# Nanobody swaps against a DUF6314 protein

The most distinctive residue at this site was an aspartate on a target strand, where the starting nanobody's CDR3 loop came to rest. The target was a DUF6314 domain-containing protein from Rhodobacterales. All structures and binding outcomes here were computed rather than measured.

Target sequence: MITLDDFAGMWRLSRHIEDALAGGTARLEGYCRFDRDGEGLLCTEGGTLTVPGQASLSAERRYLWRSDPAGIAVFFDDGRFFHRFDPNAAIPRADHDCAPDAYAVRYDFSGWPLWTAEWRVKGPRKDYVSVSQFSRRRRSPEADDRPCRD

Starting nanobody: EVQLVESGGGLVQPGRSLTLSCAASGFTVSEHMMGWYRQAPGKQRELVAAILGNLPLYADSVKGRFTISRDNAKNSIYLQMNSLRPEDTALYYCAIDKGNSVVNTKADAVEYWGQGTQVTVSS

A model of the two together, with the target as the first chain:
């Protein structure tokens, strides 16, 4: 049974974006950190967005995650509601309808602590899919302290 | 008719802050990828910050100092510029992407430009 507290801490984030309107792809490599924030969590996503043939860009955004009886509610960092999902449902999912655009997410927690979020976004000027994979932070290669044996 | 009107530029000392505003008409800011570009004398126009879906993006040179935001009720986007440096001196443009692409932030993807607002950071 997954609860809000199980998300706390540092996650490695790998995201792949396919844009049907532009016919191209982008990748984001970085992190998602959940810090204690009152009775909930502050989710900070950060990383480097790369697109073939373009200079890389830094990305950063924040969400507020809160537990409630229906599961986990997610808010933008200004407090406006974004979406809600049940992490223990067979297929955790949500919709966010911001006319004229529609946002839909599916979560997959079946490989916990590896989990994914797939966003599908469609509107008159938007048509893309974003798949994010979250895993526990790995130590840096320079910080690996596993010694060679004699 | 699409119009983009920038304001908030000026002359400031290093380390100070400015807020740029871009008021839009003839389209809805939430339906488009919008951003801020800048051009220093003798240089190419470069992306400073953009909103891609609900994801703010920043050039490495402004990361941690600048914040882009959108206010759908006012049909506007903003650039909060903190800890300004002389190398931030440029003409700043508000822009709308041609295809509203999440994967193309180059200046040649821009469909509409504002007239620009000058930012000068000088000691």
């Amino acid at each position: 049974m997954i609860t809000l507290d199980d998300f706390a801490g540092m996650w490695r984030l790998s995201r792949h974006i396919e844009d049907a309107l532009a016919g191209g792809t982008a990748r984001l490599e970085g992190y998602c950190r959940f810090d204690r924030d009152g009775e909930g969590l502050l989710c900070t996503e950060g990383g480097t967005l790369t697109v073939p043939g373009q200079a890389s860009l830094s990305a950063e955004r924040r969400y507020l995650w809160r537990s409630d009886p229906a599961g986990i509610a997610v808010f933008f960092d200004d407090g406006r509601f974004f979406h809600r999902f049940d992490p223990n449902a067979a297929i955790p999912r949500a919709d966010h309808d911001c006319a004229p655009d529609a946002y839909a997410v599916r979560y997959d927690f079946s490989g916990w602590p590896l989990w994914t979020a797939e966003w599908r976004v469609k509107g008159p000027r938007k048509d893309y899919v974003s798949v994010s994979q979250f895993s526990r932070r790995r130590r840096s290669p320079e910080a690996d302290d596993r010694p060679c044996r004699d | 008719e699409v119009q983009l009107v920038e304001s908030g530029g000026g002359l400031v000392q290093p380390g100070r802050s400015l807020t740029l505003s871009c008021a839009a008409s003839g389209f809805t800011v939430s339906e488009h990828m919008m951003g801020w570009y800048r051009q220093a004398p003798g240089k190419q126009r470069e992306l400073v910050a953009a909103i891609l879906g609900n994801l703010p993006l920043y050039a490495d040179s402004v990361k941690g100092r600048f914040t882009i935001s959108r206010d759908n009720a006012k049909n506007s986007i903003y650039l909060q510029m903190n800890s300004l440096r002389p190398e931030d001196t440029a003409l700043y443009y508000c822009a709308i992407d041609k295809g509203n692409s999440v994967v193309n932030t180059k200046a040649d993807a821009v469909e509409y430009w504002g007239q620009g607002t000058q930012v000068t950071v000088s000691s």

Numbering is sequential along each chain rather than following an antibody scheme. At the start, the binder's CDR3 touched that aspartate, Asp19, along with target Gln54 and Arg125, while CDR2 lay along the target strand around Ser58.

## D97N/V103H

For D97N/V103H, predicted binding was far higher than for the starting design. Binder Val103 had rested against target Asp19 and Gly24 through Ala26. His103 stayed against Asp19 and Gly24, reached Ala22 and Val51, and hydrogen-bonded to the Thr25 backbone, so a polar ring plausibly suited this patch. Binder position 97 made no steady contact before or after, but the swaps were not separated, so neither earned sole credit. Both were carried forward.

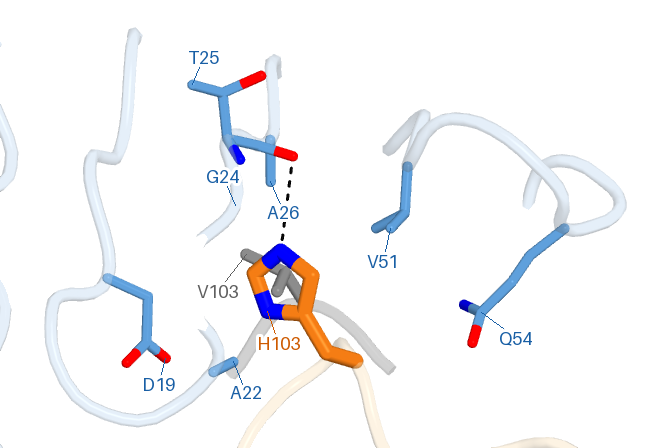
V103H near target Asp19, Thr25 and Val51, with the old side chain gray, the new one orange and target residues blue. Each close-up shows one of several predicted models, with close polar atoms joined by dashes; the text follows the consensus of the predictions, so the two can differ.

## H32W/S101N

Against the best design so far, H32W/S101N likely lost on predicted binding. Binder Trp32 leaned on target Arg125, which His32 had only grazed, but Asn101 gave up the serine's hydrogen bond to target Asp19. Binder His103 also lost its bond to target Thr25. Those losses may have outweighed the added packing.

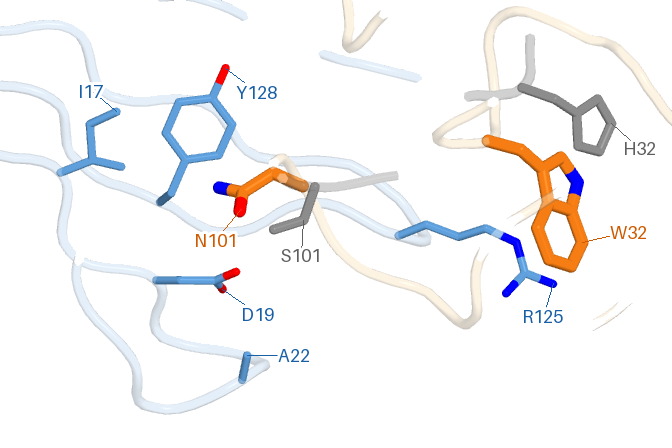
H32W and S101N with target Asp19, Arg125 and Tyr128.

## L57Q

Were L57Q adopted, the target was predicted to be held far more weakly. Binder Leu57 had sat against target Leu49, Leu57 and Ala59. The glutamine could not be placed reliably, leaving no new contacts to interpret, though a polar amide was probably a poor match for that hydrophobic patch.

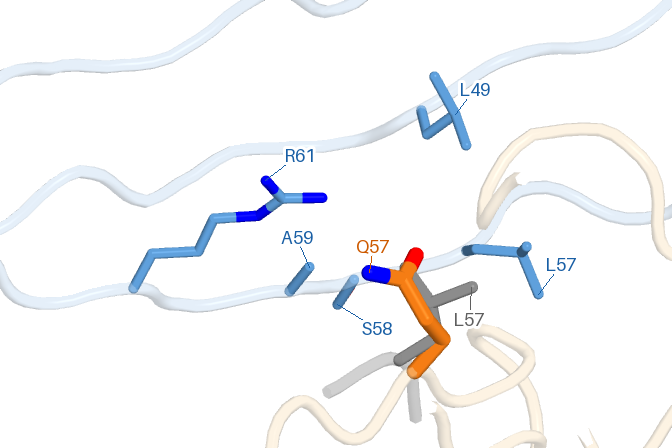
L57Q beside target Leu49, Leu57 and Ala59.

## G99Y

The G99Y variant was predicted to bind the target better. Binder Gly99 had made no steady contact, whereas Tyr99 lay against target Leu21 and Ala22. Binder Asn97 and Asn100 also gained backbone hydrogen bonds to target Arg125. The ring may have both covered nonpolar surface and steadied the loop, and the swap was kept.

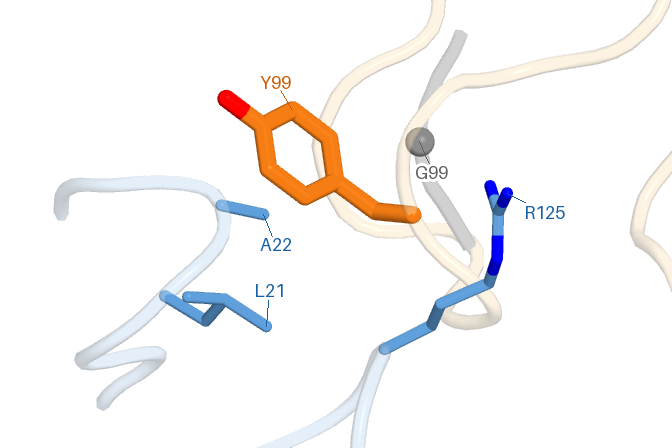
G99Y with target Leu21, Ala22 and Arg125.

## L52D

With L52D, the modelled complex seemed more loosely bound. Binder Leu52 had no steady target partner, and Asp52 only brushed target Lys126 without forming a salt bridge. The contacts did not explain the loss.

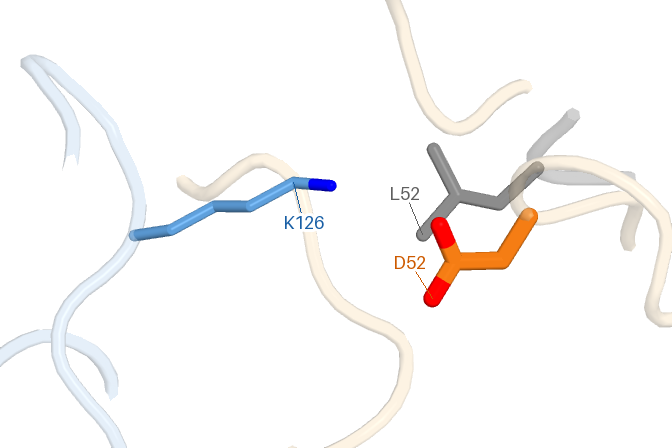
L52D near target Lys126.

## V102I/H103R

For V102I/H103R, computed binding was far lower. Binder Ile102 kept target Leu49 and added Ile17. In the best design so far, binder His103 hydrogen-bonded to target Asp19 and touched Ile17, Ala26 and Tyr128. Arg103 instead stretched along target Ala22 through Thr25, bonding to backbone and touching Asp19 without a salt bridge. The longer side chain may have fitted poorly, although the isoleucine could have contributed.

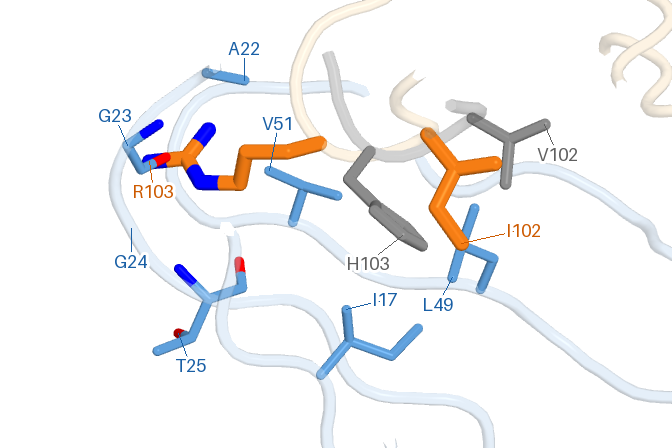
V102I and H103R with target Ile17, Gly23, Thr25 and Leu49.

## S101D

S101D likely lost to the best design so far on predicted binding. Binder Ser101 had hydrogen-bonded to target Asp19, and Asp101 replaced that bond with a negative charge beside another. Contact with target Tyr128 remained, so the missing bond and charge repulsion were the probable causes.

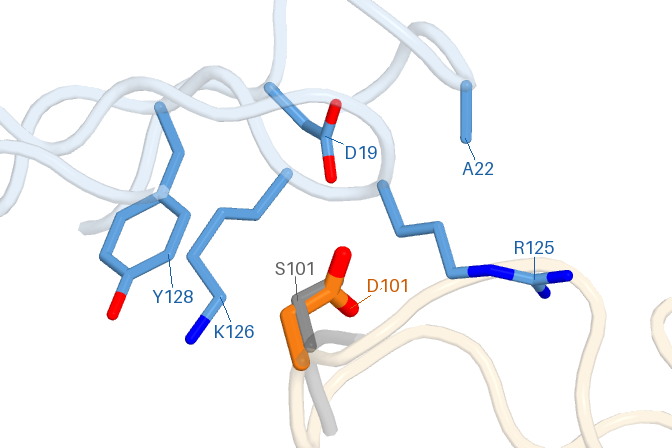
S101D beside target Asp19 and Tyr128.

## Y99F/E111P

Adopting Y99F/E111P was expected to leave the target held far more weakly. Binder Phe99 covered target Leu21 and Ala22 as the tyrosine had. Pro111, however, lost the salt bridge from binder Glu111 to target Arg125, and binder Asn97 lost its backbone bond to the same arginine. That pointed toward the proline, which removes a charge and restricts the backbone, but neither swap was tried alone.

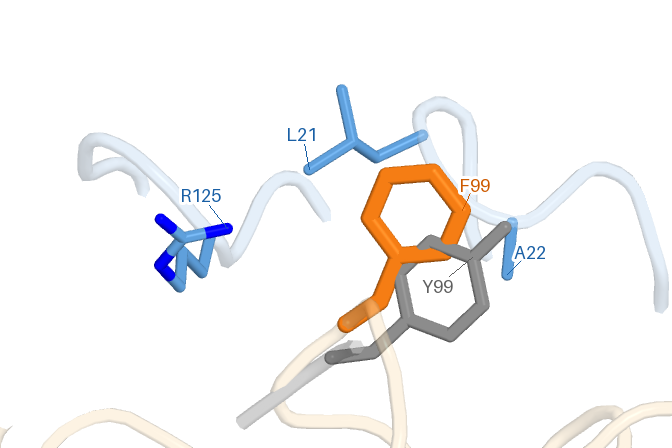
Y99F with target Leu21, Ala22 and Arg125.

## Y58W/S101Y

The Y58W/S101Y variant bound far worse in the prediction. Binder Trp58 kept the backbone pairing with target Ser58 and added packing from Ser58 through Glu60. Binder Tyr101 touched target Asp19 without the serine's hydrogen bond, and the Leu57 side chains of the two proteins separated. Extra bulk at either position may have disturbed the fit.

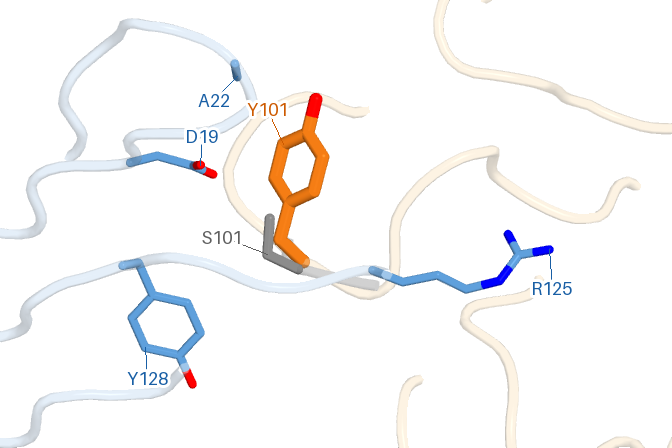
S101Y near target Asp19 and Tyr128.

## Y99N/H103T

With Y99N/H103T, the modelled complex seemed about as tightly bound. Binder Asn99 only skimmed target Leu21 and Ala22, and Thr103 traded the histidine's contacts for target Gly24 and Thr25. Elsewhere, binder Leu57 regained target Leu49 and binder Asp60 bonded to target Ser56, which may have compensated. Tyr99 and His103 stayed in the binder.

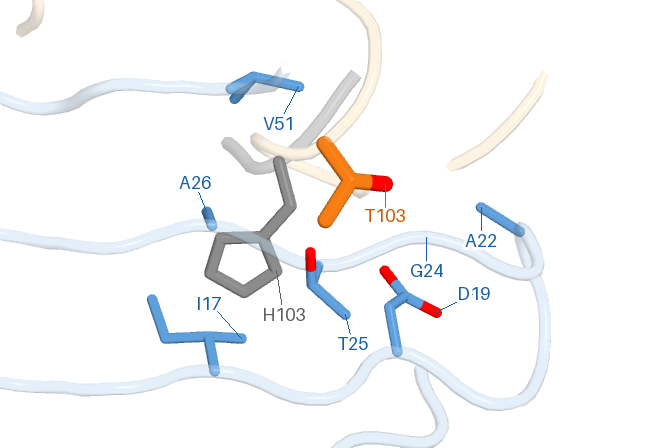
H103T with target Asp19, Gly24 and Thr25.

## L57M/H103K

For L57M/H103K, predicted binding was far lower. Binder Met57 kept target Leu57 but lost Ala59. Binder Lys103 behaved much like the earlier arginine, bonding to the target's Gly23 backbone while losing the Asp19 hydrogen bond and contact with Ile17, Ala26 and Tyr128. Either swap could have been responsible, but again a positive charge near Asp19 produced no salt bridge.

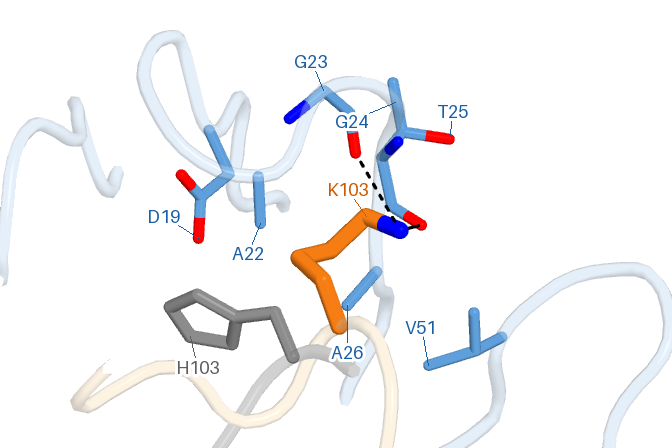
H103K with target Asp19, Gly23 and Val51.

## L57V

Against the best design so far, L57V likely tied on computed binding. Binder Val57 touched target Leu57 and Ala59 just as the leucine had. Set beside the glutamine result, this suggested that hydrophobic character mattered more than exact length. The leucine was retained.

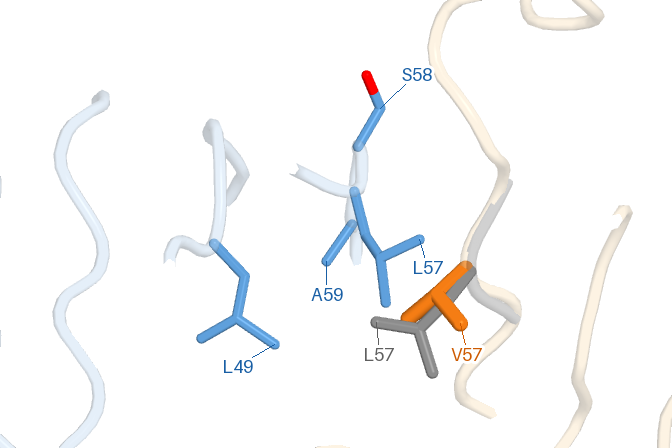
L57V beside target Leu49, Leu57 and Ala59.

## K106H

Were K106H adopted, the target was expected to be held more weakly. Lysine and histidine at binder position 106 both rested against target Gln54, and no other contact changed, so the interface offered no clear reason.

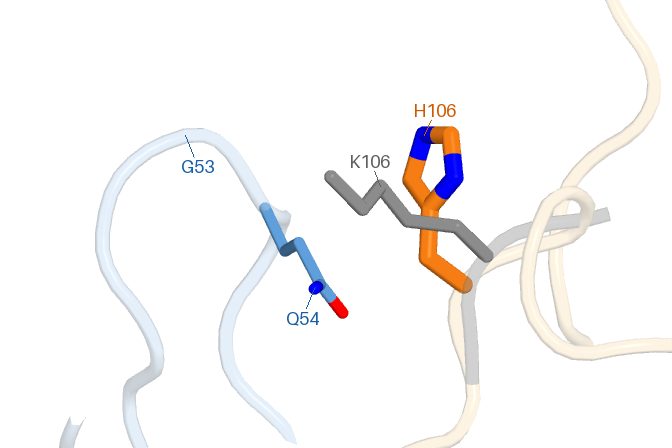
K106H near target Gly53 and Gln54.

## P56L

The P56L variant was predicted to bind the target better. Binder Pro56 had only grazed target Ser58 through Glu60, while Leu56 formed a backbone-to-backbone hydrogen bond with Glu60. Proline lacks an amide hydrogen, so replacing it plausibly let CDR2 extend its pairing with the target strand. Binder Asn54 also gained a bond to the target's Arg62 backbone, although binder His103 lost its bond to Asp19. The swap was carried forward.

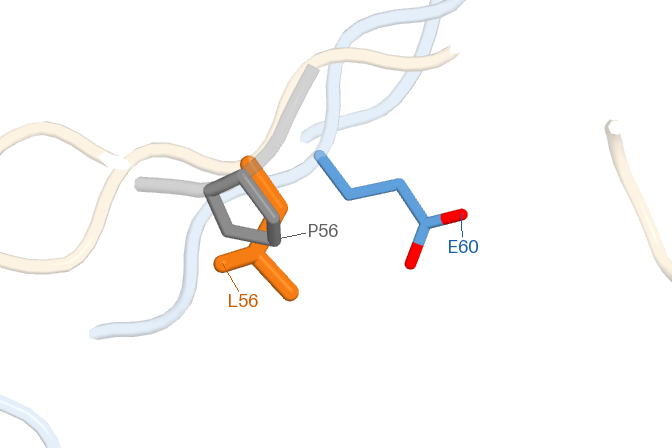
P56L beside target Glu60.

## T105L

With T105L, the computed complex seemed about as tightly bound. Binder Leu105 lost the threonine's contact with target Leu57 but kept the backbone hydrogen bond to target Gln54, which may explain why the side chain mattered little. The threonine stayed.

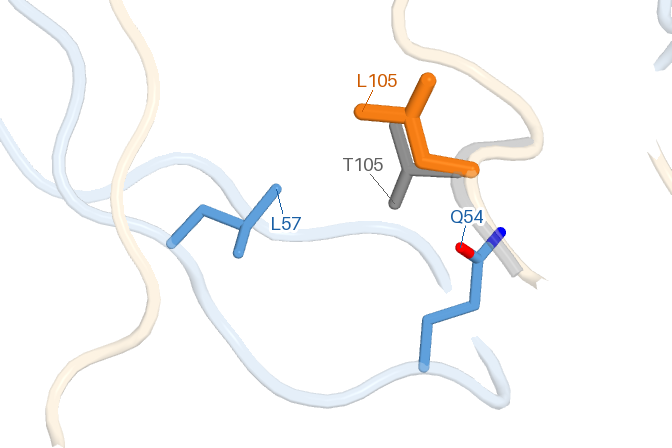
T105L with target Gln54 and Leu57.

## The final design: P56L/D97N/G99Y/V103H

The best design overall carried P56L/D97N/G99Y/V103H. It was predicted to bind far better than the start, with a confidently modelled interface.

Final sequence: EVQLVESGGGLVQPGRSLTLSCAASGFTVSEHMMGWYRQAPGKQRELVAAILGNLLLYADSVKGRFTISRDNAKNSIYLQMNSLRPEDTALYYCAINKYNSVHNTKADAVEYWGQGTQVTVSS

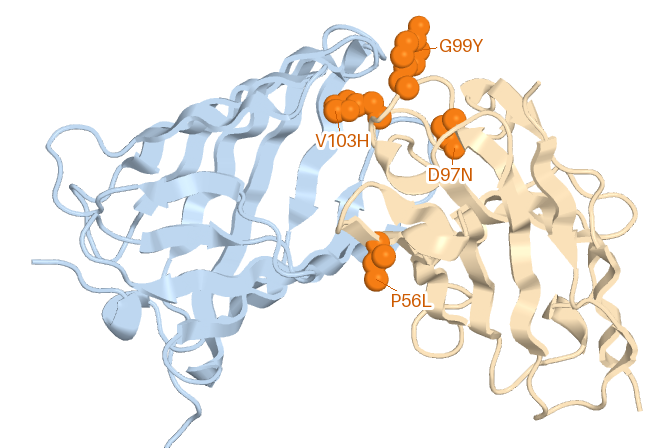
The whole final complex, with the target pale blue, the binder pale orange and the side chains changed from the start as orange spheres.

## What this target wanted from a binder

In CDR2, the predictions favored backbone pairing, with binder positions 56 and 58 bonded to target Glu60 and Ser58. Leucine did better than proline at 56. Between them, binder position 57 suited a branched hydrophobic residue, leucine or valine, against target Leu57 and Ala59.

In CDR3, they favored a small hydrogen-bond donor, serine, at 101 facing target Asp19, and tyrosine over glycine at 99 beside target Leu21. Binder His103 ended up bonded to the backbone of target Ile17, Gly24 and Ala26, although the Y99N/H103T tie suggested that rings at 99 and 103 were not the only solution. Target Arg125 was held by the CDR3 backbone and a salt bridge from binder Glu111.

The predictions argued against binder glutamine at 57, aspartate at 52 or 101, and histidine at 106. With less certainty, because the swaps came in pairs, they also disfavored larger side chains at 101, long positive ones at 103, and proline in place of Glu111.